Scientist: The surface in question is on archaeal small ribosomal subunit protein uS19: a strand near the N-terminus and a neighbouring patch of short helices and loops.

The target sequence is MMKDKVFKFRGKTMEELTKMTNEEFALLLNSRKRRSLLRLNRHDSKKILEKVDSGKSKLRTHSRTTVITPKLVGKTIEVYNGQKFIPVKITEEMLGYYLGEFSQTRRIASHKGIGVGATKSSKNQGKK

The binder, a nanobody, starts as DVQLVESGGGLVQPGGSLRLSCAASGRTSDIGLMGWFRQAPGKAREFVVAIFPFGGTYDAVSLEGRFTISRDNAKNTVYLQINSLRPEDTAVYYCASRRPGGPPGRIRSFEPDYWGQGTLVTVSS

Folding the sequences together gives this model.
């Protein structure tokens, strides 16, 4: 999949993005996300980002409002959904989103709790 | 339903530039990832570039960065700037869109849900 395509975020490759500080990356975000990212010193978001920077292997957070930065890409982070921690594999397509957008609450999971493809569906996504 | 309308195609000289537009209308909640494909005569349709609502892009490696996409979310419009045009860039260029993904833990590959009618770009020697 990725071999034929190169990902860029606001004109920058992942190599360039991973070299940026959080302050530099914040300049590429809208003002709401930028403010959220730059307030890290007072929130659980700072803790999870520090754990990633230090190379910790067990990554878990309650902070659903942590902005996904380039240094998170490739990691699996367990994000609390109100009842339990959901493992979220971070990919480059998720840059600039909040972690909680990928850890469905349950109603959370009512992405249509409707059932169509809602179960692990890993089986039926062969394509189309 | 979503309707995608391309514009900006035409005849250009090698080495020139062209800017294509794609305006989306209709059910805006179904408009997520947008992008461009192209189909040269006698060839299969191929991916060119796509852009997420937040601004991340996927660019086809083979096109060496000559194709730049941008997006105006307020107008639901994407633009494709094509530079250093070559005769092999002659093709019908299609705008495409995919519904927003929301599944746990994964964003799906770009597989369009909606297609435009296409706009022809001809690069003549």
């Amino acid at each position: 999949m990725m071999k034929d395509k190169v990902f860029k975020f606001r004109g920058k490759t992942m190599e360039e993005l991973t070299k940026m500080t959080n302050e530099e990356f914040a300049l590429l975000l809208n003002s709401r996300k930028r403010r959220s990212l730059l307030r890290l010193n007072r929130h659980d978001s700072k803790k999870i980002l520090e754990k990633v920077d230090s190379g910790k292997s067990k990554l878990r957070t309650h902070s659903r409002t942590t902005v996904i930065t380039p240094k998170l890409v490739g990691k699996t982070i367990e994000v609390y959904n109100g009842q339990k921690f959901i493992p979220v594999k971070i990919t480059e397509e998720m840059l600039g989103y909040y972690l909680g957008e990928f850890s469905q609450t349950r109603r959370i999971a009512s992405h249509k709790g409707i059932g169509v493809g809602a179960t692990k569906s890993s089986k039926n996504q062969g394509k189309k | 339903d979503v309707q995608l309308v391309e514009s900006g195609g035409g005849l250009v000289q090698p080495g020139g530039s062209l800017r294509l537009s794609c305006a989306a209308s209709g059910r805006t909640s179904d408009i997520g990832l947008m992008g461009w494909f192209r189909q040269a005569p006698g060839k299969a349709r191929e991916f060119v570039v796509a852009i997420f609502p937040f601004g991340g892009t996927y660019d086809a490696v083979s096109l060496e960065g000559r194709f730049t996409i941008s997006r105006d979310n307020a107008k639901n419009t994407v633009y494709l700037q094509i530079n250093s045009l070559r005769p092999e860039d002659t093709a019908v260029y299609y705008c495409a869109s995919r519904r927003p993904g929301g599944p746990p833990g994964r964003i799906r590959s770009f597989e369009p849900d909606y297609w435009g009618q296409g706009t022809l770009v001809t690069v003549s020697s």

Colleague: Numbering runs sequentially along each chain, without an antibody scheme. All structures and outcomes here are computed, so experiments might show something different.

Scientist: What happens with methionine in place of Phe54, in the binder's CDR2?

Colleague: Phe54 has no assignable contacts, because the starting design has no reliable placement on the target. Predicted binding becomes far stronger, and this candidate becomes the incumbent, the design that further substitutions build on. Met54 rests against target loop residues Gly96 and Tyr97, where a flexible hydrophobic chain may fit better than a rigid ring.

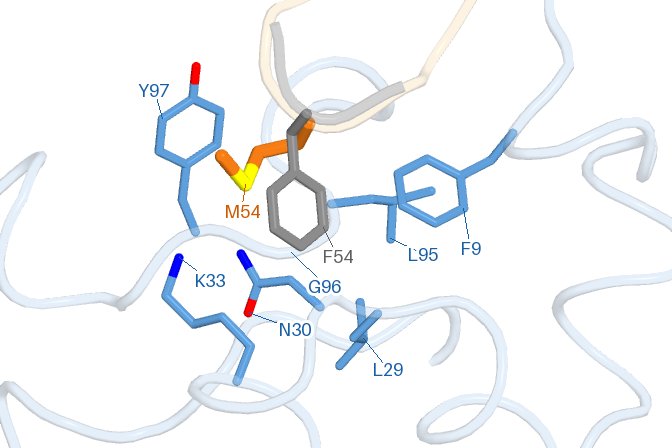
Methionine in place of Phe54 near target Gly96 and Tyr97, with the old side chain gray, the new one orange and target residues blue. In every panel, a dashed line is a polar contact in that particular model; the description keeps to bonds found in a majority of the models.

Scientist: And proline in place of Asp59, also in CDR2?

Colleague: Asp59 shares a backbone hydrogen bond with target Val6, in the strand. The candidate ranks far lower, with no dependable binding position. Proline lacks an amide hydrogen and restricts the backbone, which probably disrupts strand pairing.

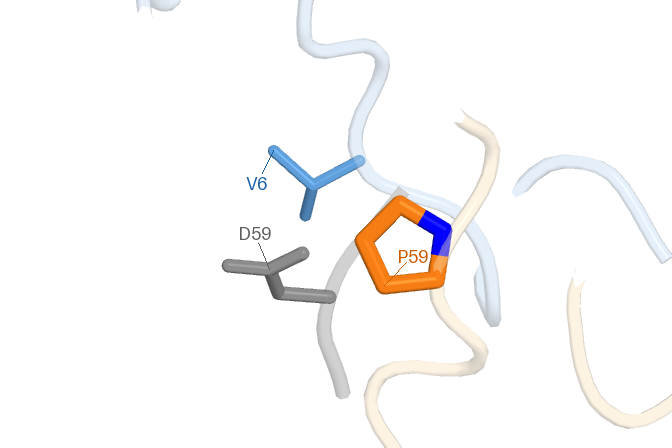
Proline in place of Asp59, with target Val6.

Scientist: What about leucine in place of the binder's Gly56?

Colleague: This CDR2 glycine only grazes target Phe7, Lys8 and Phe9. The predicted loss is large, and the complex becomes uncertain. There may be no room for a side chain so close to the strand.

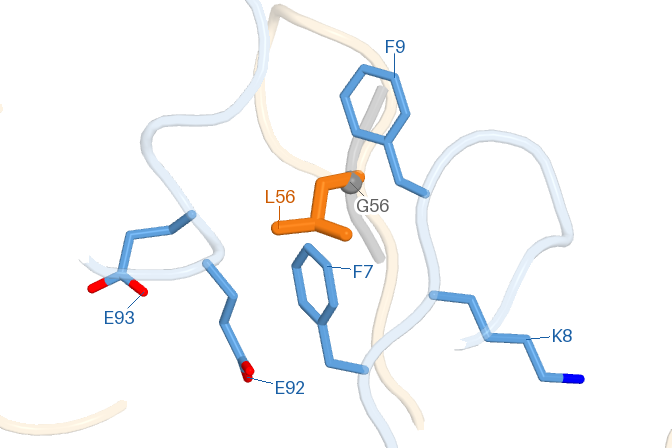
Leucine in place of Gly56, overlaid on the incumbent's pose beside target Phe7, Lys8 and Phe9.

Scientist: Suppose the binder has glycine in place of Pro53, phenylalanine in place of Tyr58 and phenylalanine in place of Ile107.

Colleague: In CDR2, Pro53 brushes target Tyr97, while Tyr58 lies against target Phe7 and hydrogen-bonds to Glu92. Ile107, in CDR3, leans on target Glu93. The calculation strongly disfavors the combination and finds no clear placement. A looser loop, a missing hydroxyl or added bulk could each be responsible.

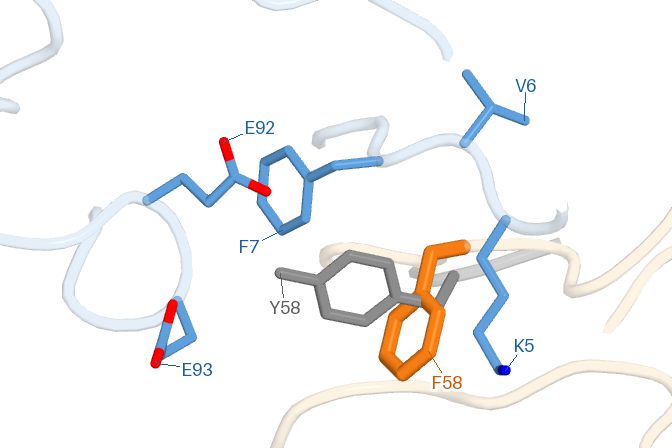
Phenylalanine in place of Tyr58, overlaid on the incumbent's pose near target Phe7 and Glu92.

Scientist: How does the binder fare with isoleucine in place of Gly55, threonine in place of Gly56 and glutamate in place of Arg108?

Colleague: Together the glycines skim the target from Phe7 to Arg10, and Arg108, in CDR3, just reaches target Met2 and Lys5. Predicted binding is much weaker, without a settled interface. Branched side chains may crowd the strand, though their effect cannot be separated from the charge reversal.

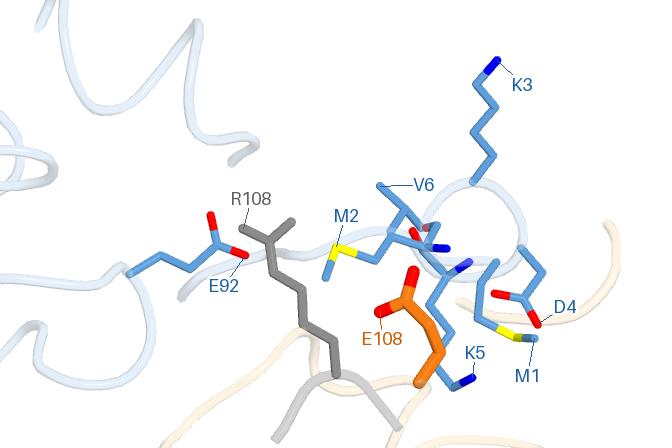
Glutamate in place of Arg108, overlaid on the incumbent's pose near target Met2, Lys5 and Glu92.

Scientist: And with arginine in place of Tyr58, plus tyrosine in place of Pro100?

Colleague: Tyr58 meets target Phe7 and Glu92, whereas Pro100, in CDR3, has no consistent partner. This pair ranks far below the incumbent and yields no trustworthy contacts. Arginine may cover target Phe7 poorly, or losing proline may reshape CDR3.

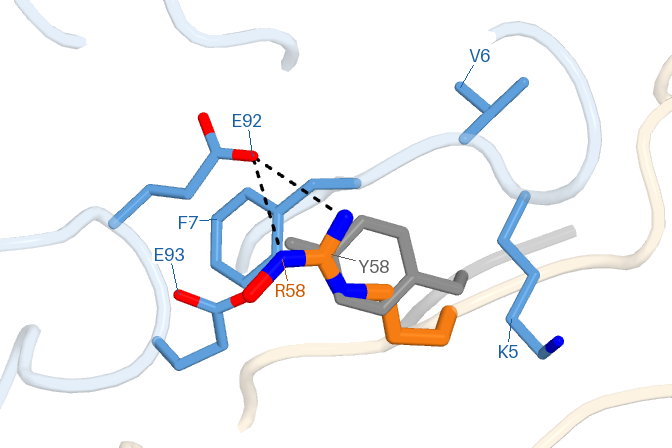
Arginine in place of Tyr58, with target Phe7 and Glu92.

Scientist: What does asparagine in place of the binder's Tyr58 do alone?

Colleague: The same contacts with target Phe7 and Glu92 are involved. The result is a large predicted loss, leaving the binder's position unresolved. Asparagine can form hydrogen bonds, but is probably too short and polar to cover the target's phenyl ring.

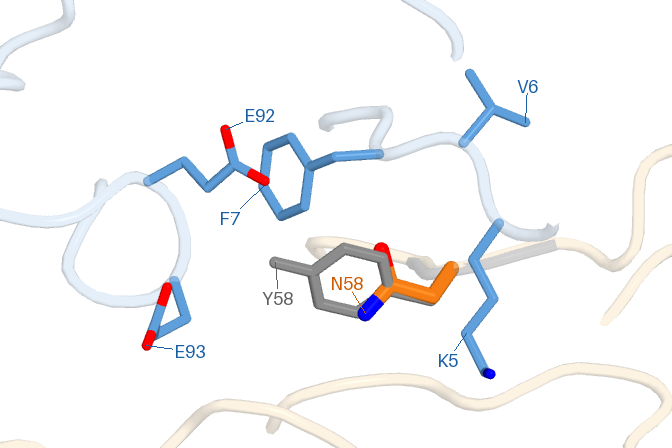
Asparagine in place of Tyr58, overlaid on the incumbent's pose near target Phe7 and Glu92.

Scientist: What about tryptophan in place of the binder's Gly56?

Colleague: The glycine sits lightly against target Phe7 through Phe9. Tryptophan is heavily disfavored by the calculation, and no convincing complex emerges. As with leucine, crowding is plausible.

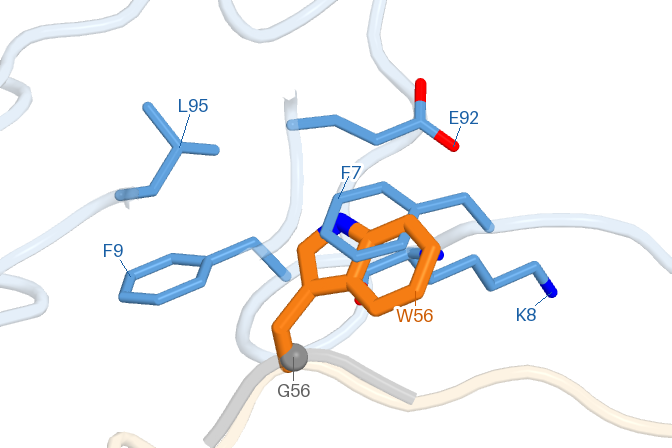
Tryptophan in place of Gly56, overlaid on the incumbent's pose beside target Phe7, Lys8 and Phe9.

Scientist: And glutamate in place of that Gly56?

Colleague: The glycine's light contacts include the target's positively charged Lys8. Predicted binding is again far weaker, with no reliable arrangement. Aliphatic, aromatic and acidic replacements all lose, suggesting that glycine's small size or backbone freedom is what matters.

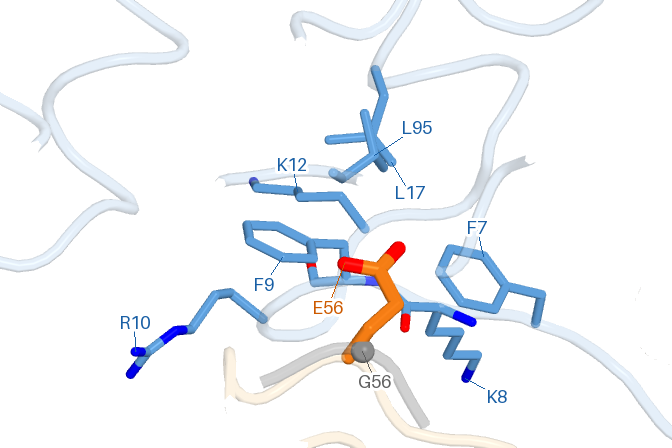
Glutamate in place of Gly56, overlaid on the incumbent's pose near target Lys8, Phe9 and Arg10.

Scientist: Suppose the binder takes proline in place of Gly55, serine in place of Thr57 and glutamate in place of Arg108.

Colleague: Gly55 grazes target Lys8 through Arg10, Thr57 pairs its backbone with target Lys8, and Arg108 brushes target Met2 and Lys5. The candidate ranks much lower and cannot be placed with confidence. Proline could distort the pairing, or glutamate could be repelled by target Glu92, but no substitution is isolated.

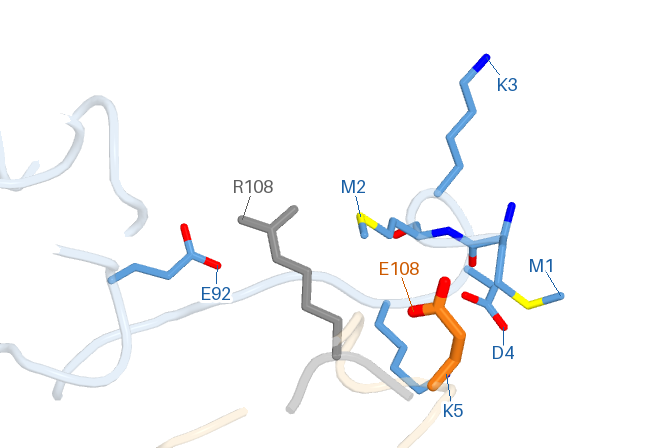
Glutamate in place of Arg108, overlaid on the incumbent's pose near target Met2, Lys5 and Glu92.

Scientist: What happens with asparagine in place of the binder's Asp59?

Colleague: The aspartate bonds to target Val6, backbone to backbone. Predicted binding is weaker. That bond survives, although the binder shifts, so the contacts do not explain the loss.

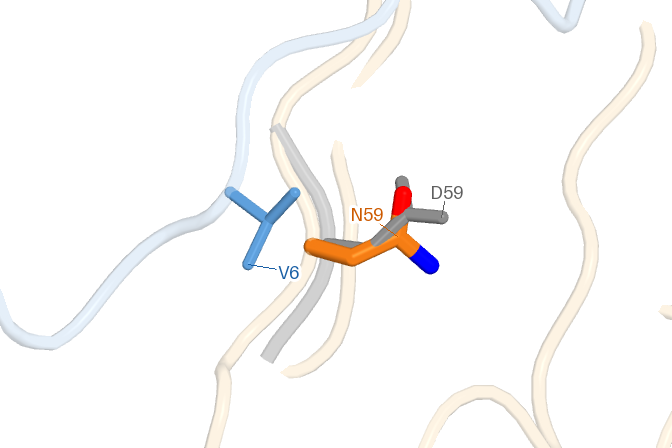
Asparagine in place of Asp59, with target Val6.

Scientist: How about a binder with phenylalanine in place of Met54, aspartate in place of Ser109 and aspartate in place of Glu111?

Colleague: Met54 lies on target Gly96 and Tyr97, while the two CDR3 residues make no lasting contact. A large predicted loss follows, and the interface becomes undefined. Restoring the starting phenylalanine is a likely cause, though the aspartates may contribute.

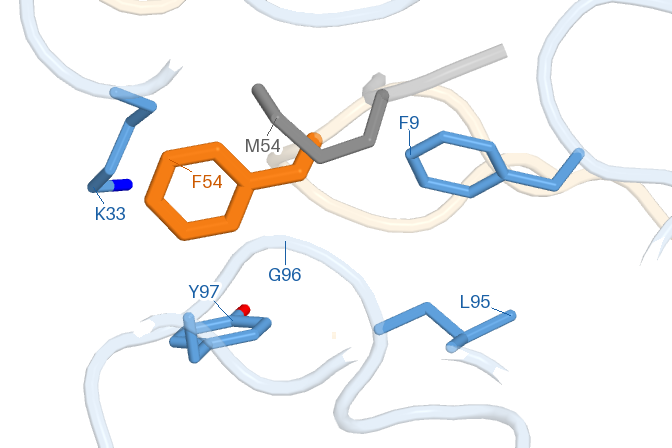
Phenylalanine in place of Met54, with target Gly96 and Tyr97.

Scientist: And one with leucine in place of Phe52 and leucine in place of Gly101?

Colleague: Phe52, in CDR2, presses against target Phe7 and Glu93. Gly101, in CDR3, has no regular contact. This candidate ranks higher and becomes the incumbent, carrying both leucines alongside Met54.

The binder shifts, with Leu52 keeping only target Glu93 and Leu101 reaching target Glu93, Met94 and Phe102. Binder Arg98 gains a salt bridge to target Glu93, while binder Val61 loses its packing against target Val6. Hydrophobic coverage of the helical patch may explain the gain, but neither leucine can be credited alone.

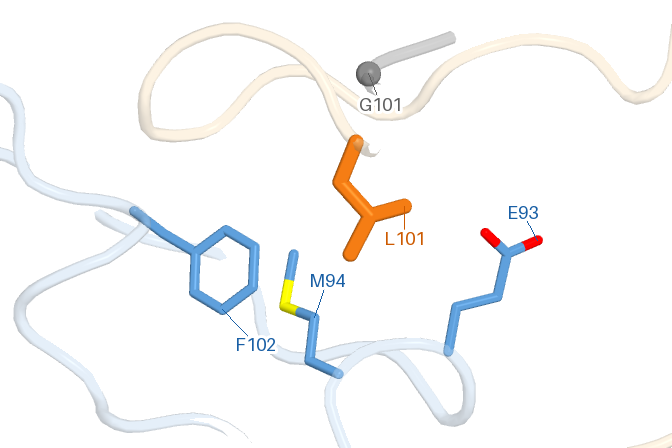
Leucine in place of Gly101, with target Glu93, Met94 and Phe102.

Scientist: What if that binder has aspartate in place of Gly32, leucine in place of Tyr58 and leucine in place of Gly105?

Colleague: Gly32, in CDR1, has no persistent contact. Tyr58 now touches target Met2, Phe7, Glu92 and Glu93, hydrogen-bonding to both glutamates. Gly105, in CDR3, skims target Lys89 and Phe102. Predicted binding is stronger, so all three substitutions enter the incumbent.

The binder moves again. Asp32 still has no steady partner, and Leu58 lies against target Lys5 and Phe7. Leu105 nestles among target Glu93, Met94, Tyr97 and Phe102, its backbone hydrogen-bonding to Glu93. Binder Gly55 and Thr57 gain hydrogen bonds to the backbones of target Arg10 and Lys8, respectively, and binder Val61 regains target Val6. In exchange, the Arg98 salt bridge disappears, and binder Leu101 leaves target Glu93 and Phe102.

Leu105 may take over the helical patch, while Leu58 preserves hydrophobic contact that asparagine presumably cannot. Their individual contributions are unknown.

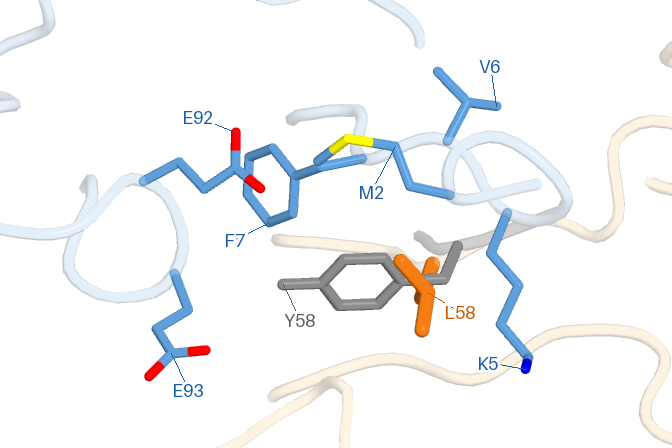
Leucine in place of Tyr58, with target Lys5, Phe7, Glu92 and Glu93.

Scientist: What about tyrosine in place of Arg108 and asparagine in place of Ser109, in the binder's CDR3?

Colleague: Arg108 now forms a salt bridge with target Glu92, and Ser109 has no stable contact. Predicted binding is essentially unchanged, so the incumbent stays. Tyr108 hydrogen-bonds to target Glu92, perhaps compensating for the salt bridge, while Asn109 finds no steady partner.

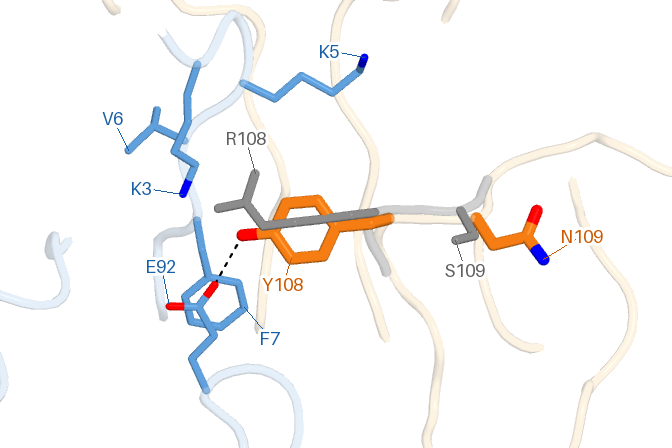
Tyrosine in place of Arg108 and asparagine in place of Ser109, with target Lys5 and Glu92.

Scientist: Which design ranks highest overall?

Colleague: The incumbent with Asp32, Leu52, Met54, Leu58, Leu101 and Leu105, which ranks far above the start and has a confidently predicted interface.

Its sequence is DVQLVESGGGLVQPGGSLRLSCAASGRTSDIDLMGWFRQAPGKAREFVVAILPMGGTLDAVSLEGRFTISRDNAKNTVYLQINSLRPEDTAVYYCASRRPLGPPLRIRSFEPDYWGQGTLVTVSS

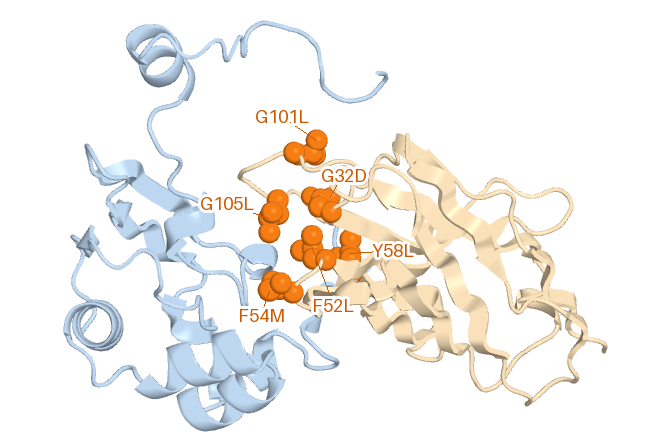
The whole final complex, with the target pale blue, the binder pale orange and side chains that differ from the start as orange spheres.

Scientist: So what does this target want from a binder?

Colleague: The predictions favor backbone pairing along its strand, with binder Gly55, Thr57, Asp59 and framework Val61 meeting target Arg10, Lys8, Val6 and Asp4, respectively. Around that pairing they favor nonaromatic hydrophobic side chains: Met54 on target Gly96 and Tyr97, Leu58 and Ile107 on target Phe7, Leu52 against target Glu93, and Leu105 across the helical patch. Among these, only Met54 shows a gain in isolation. The CDR3 backbone also bonds to target Glu93, and either arginine or tyrosine at binder position 108 appears able to partner target Glu92.

In the binder, the predictions favor keeping glycine at 56 and aspartate at 59. They argue against phenylalanine at 54, a short polar side chain at 58, and proline within the paired strand.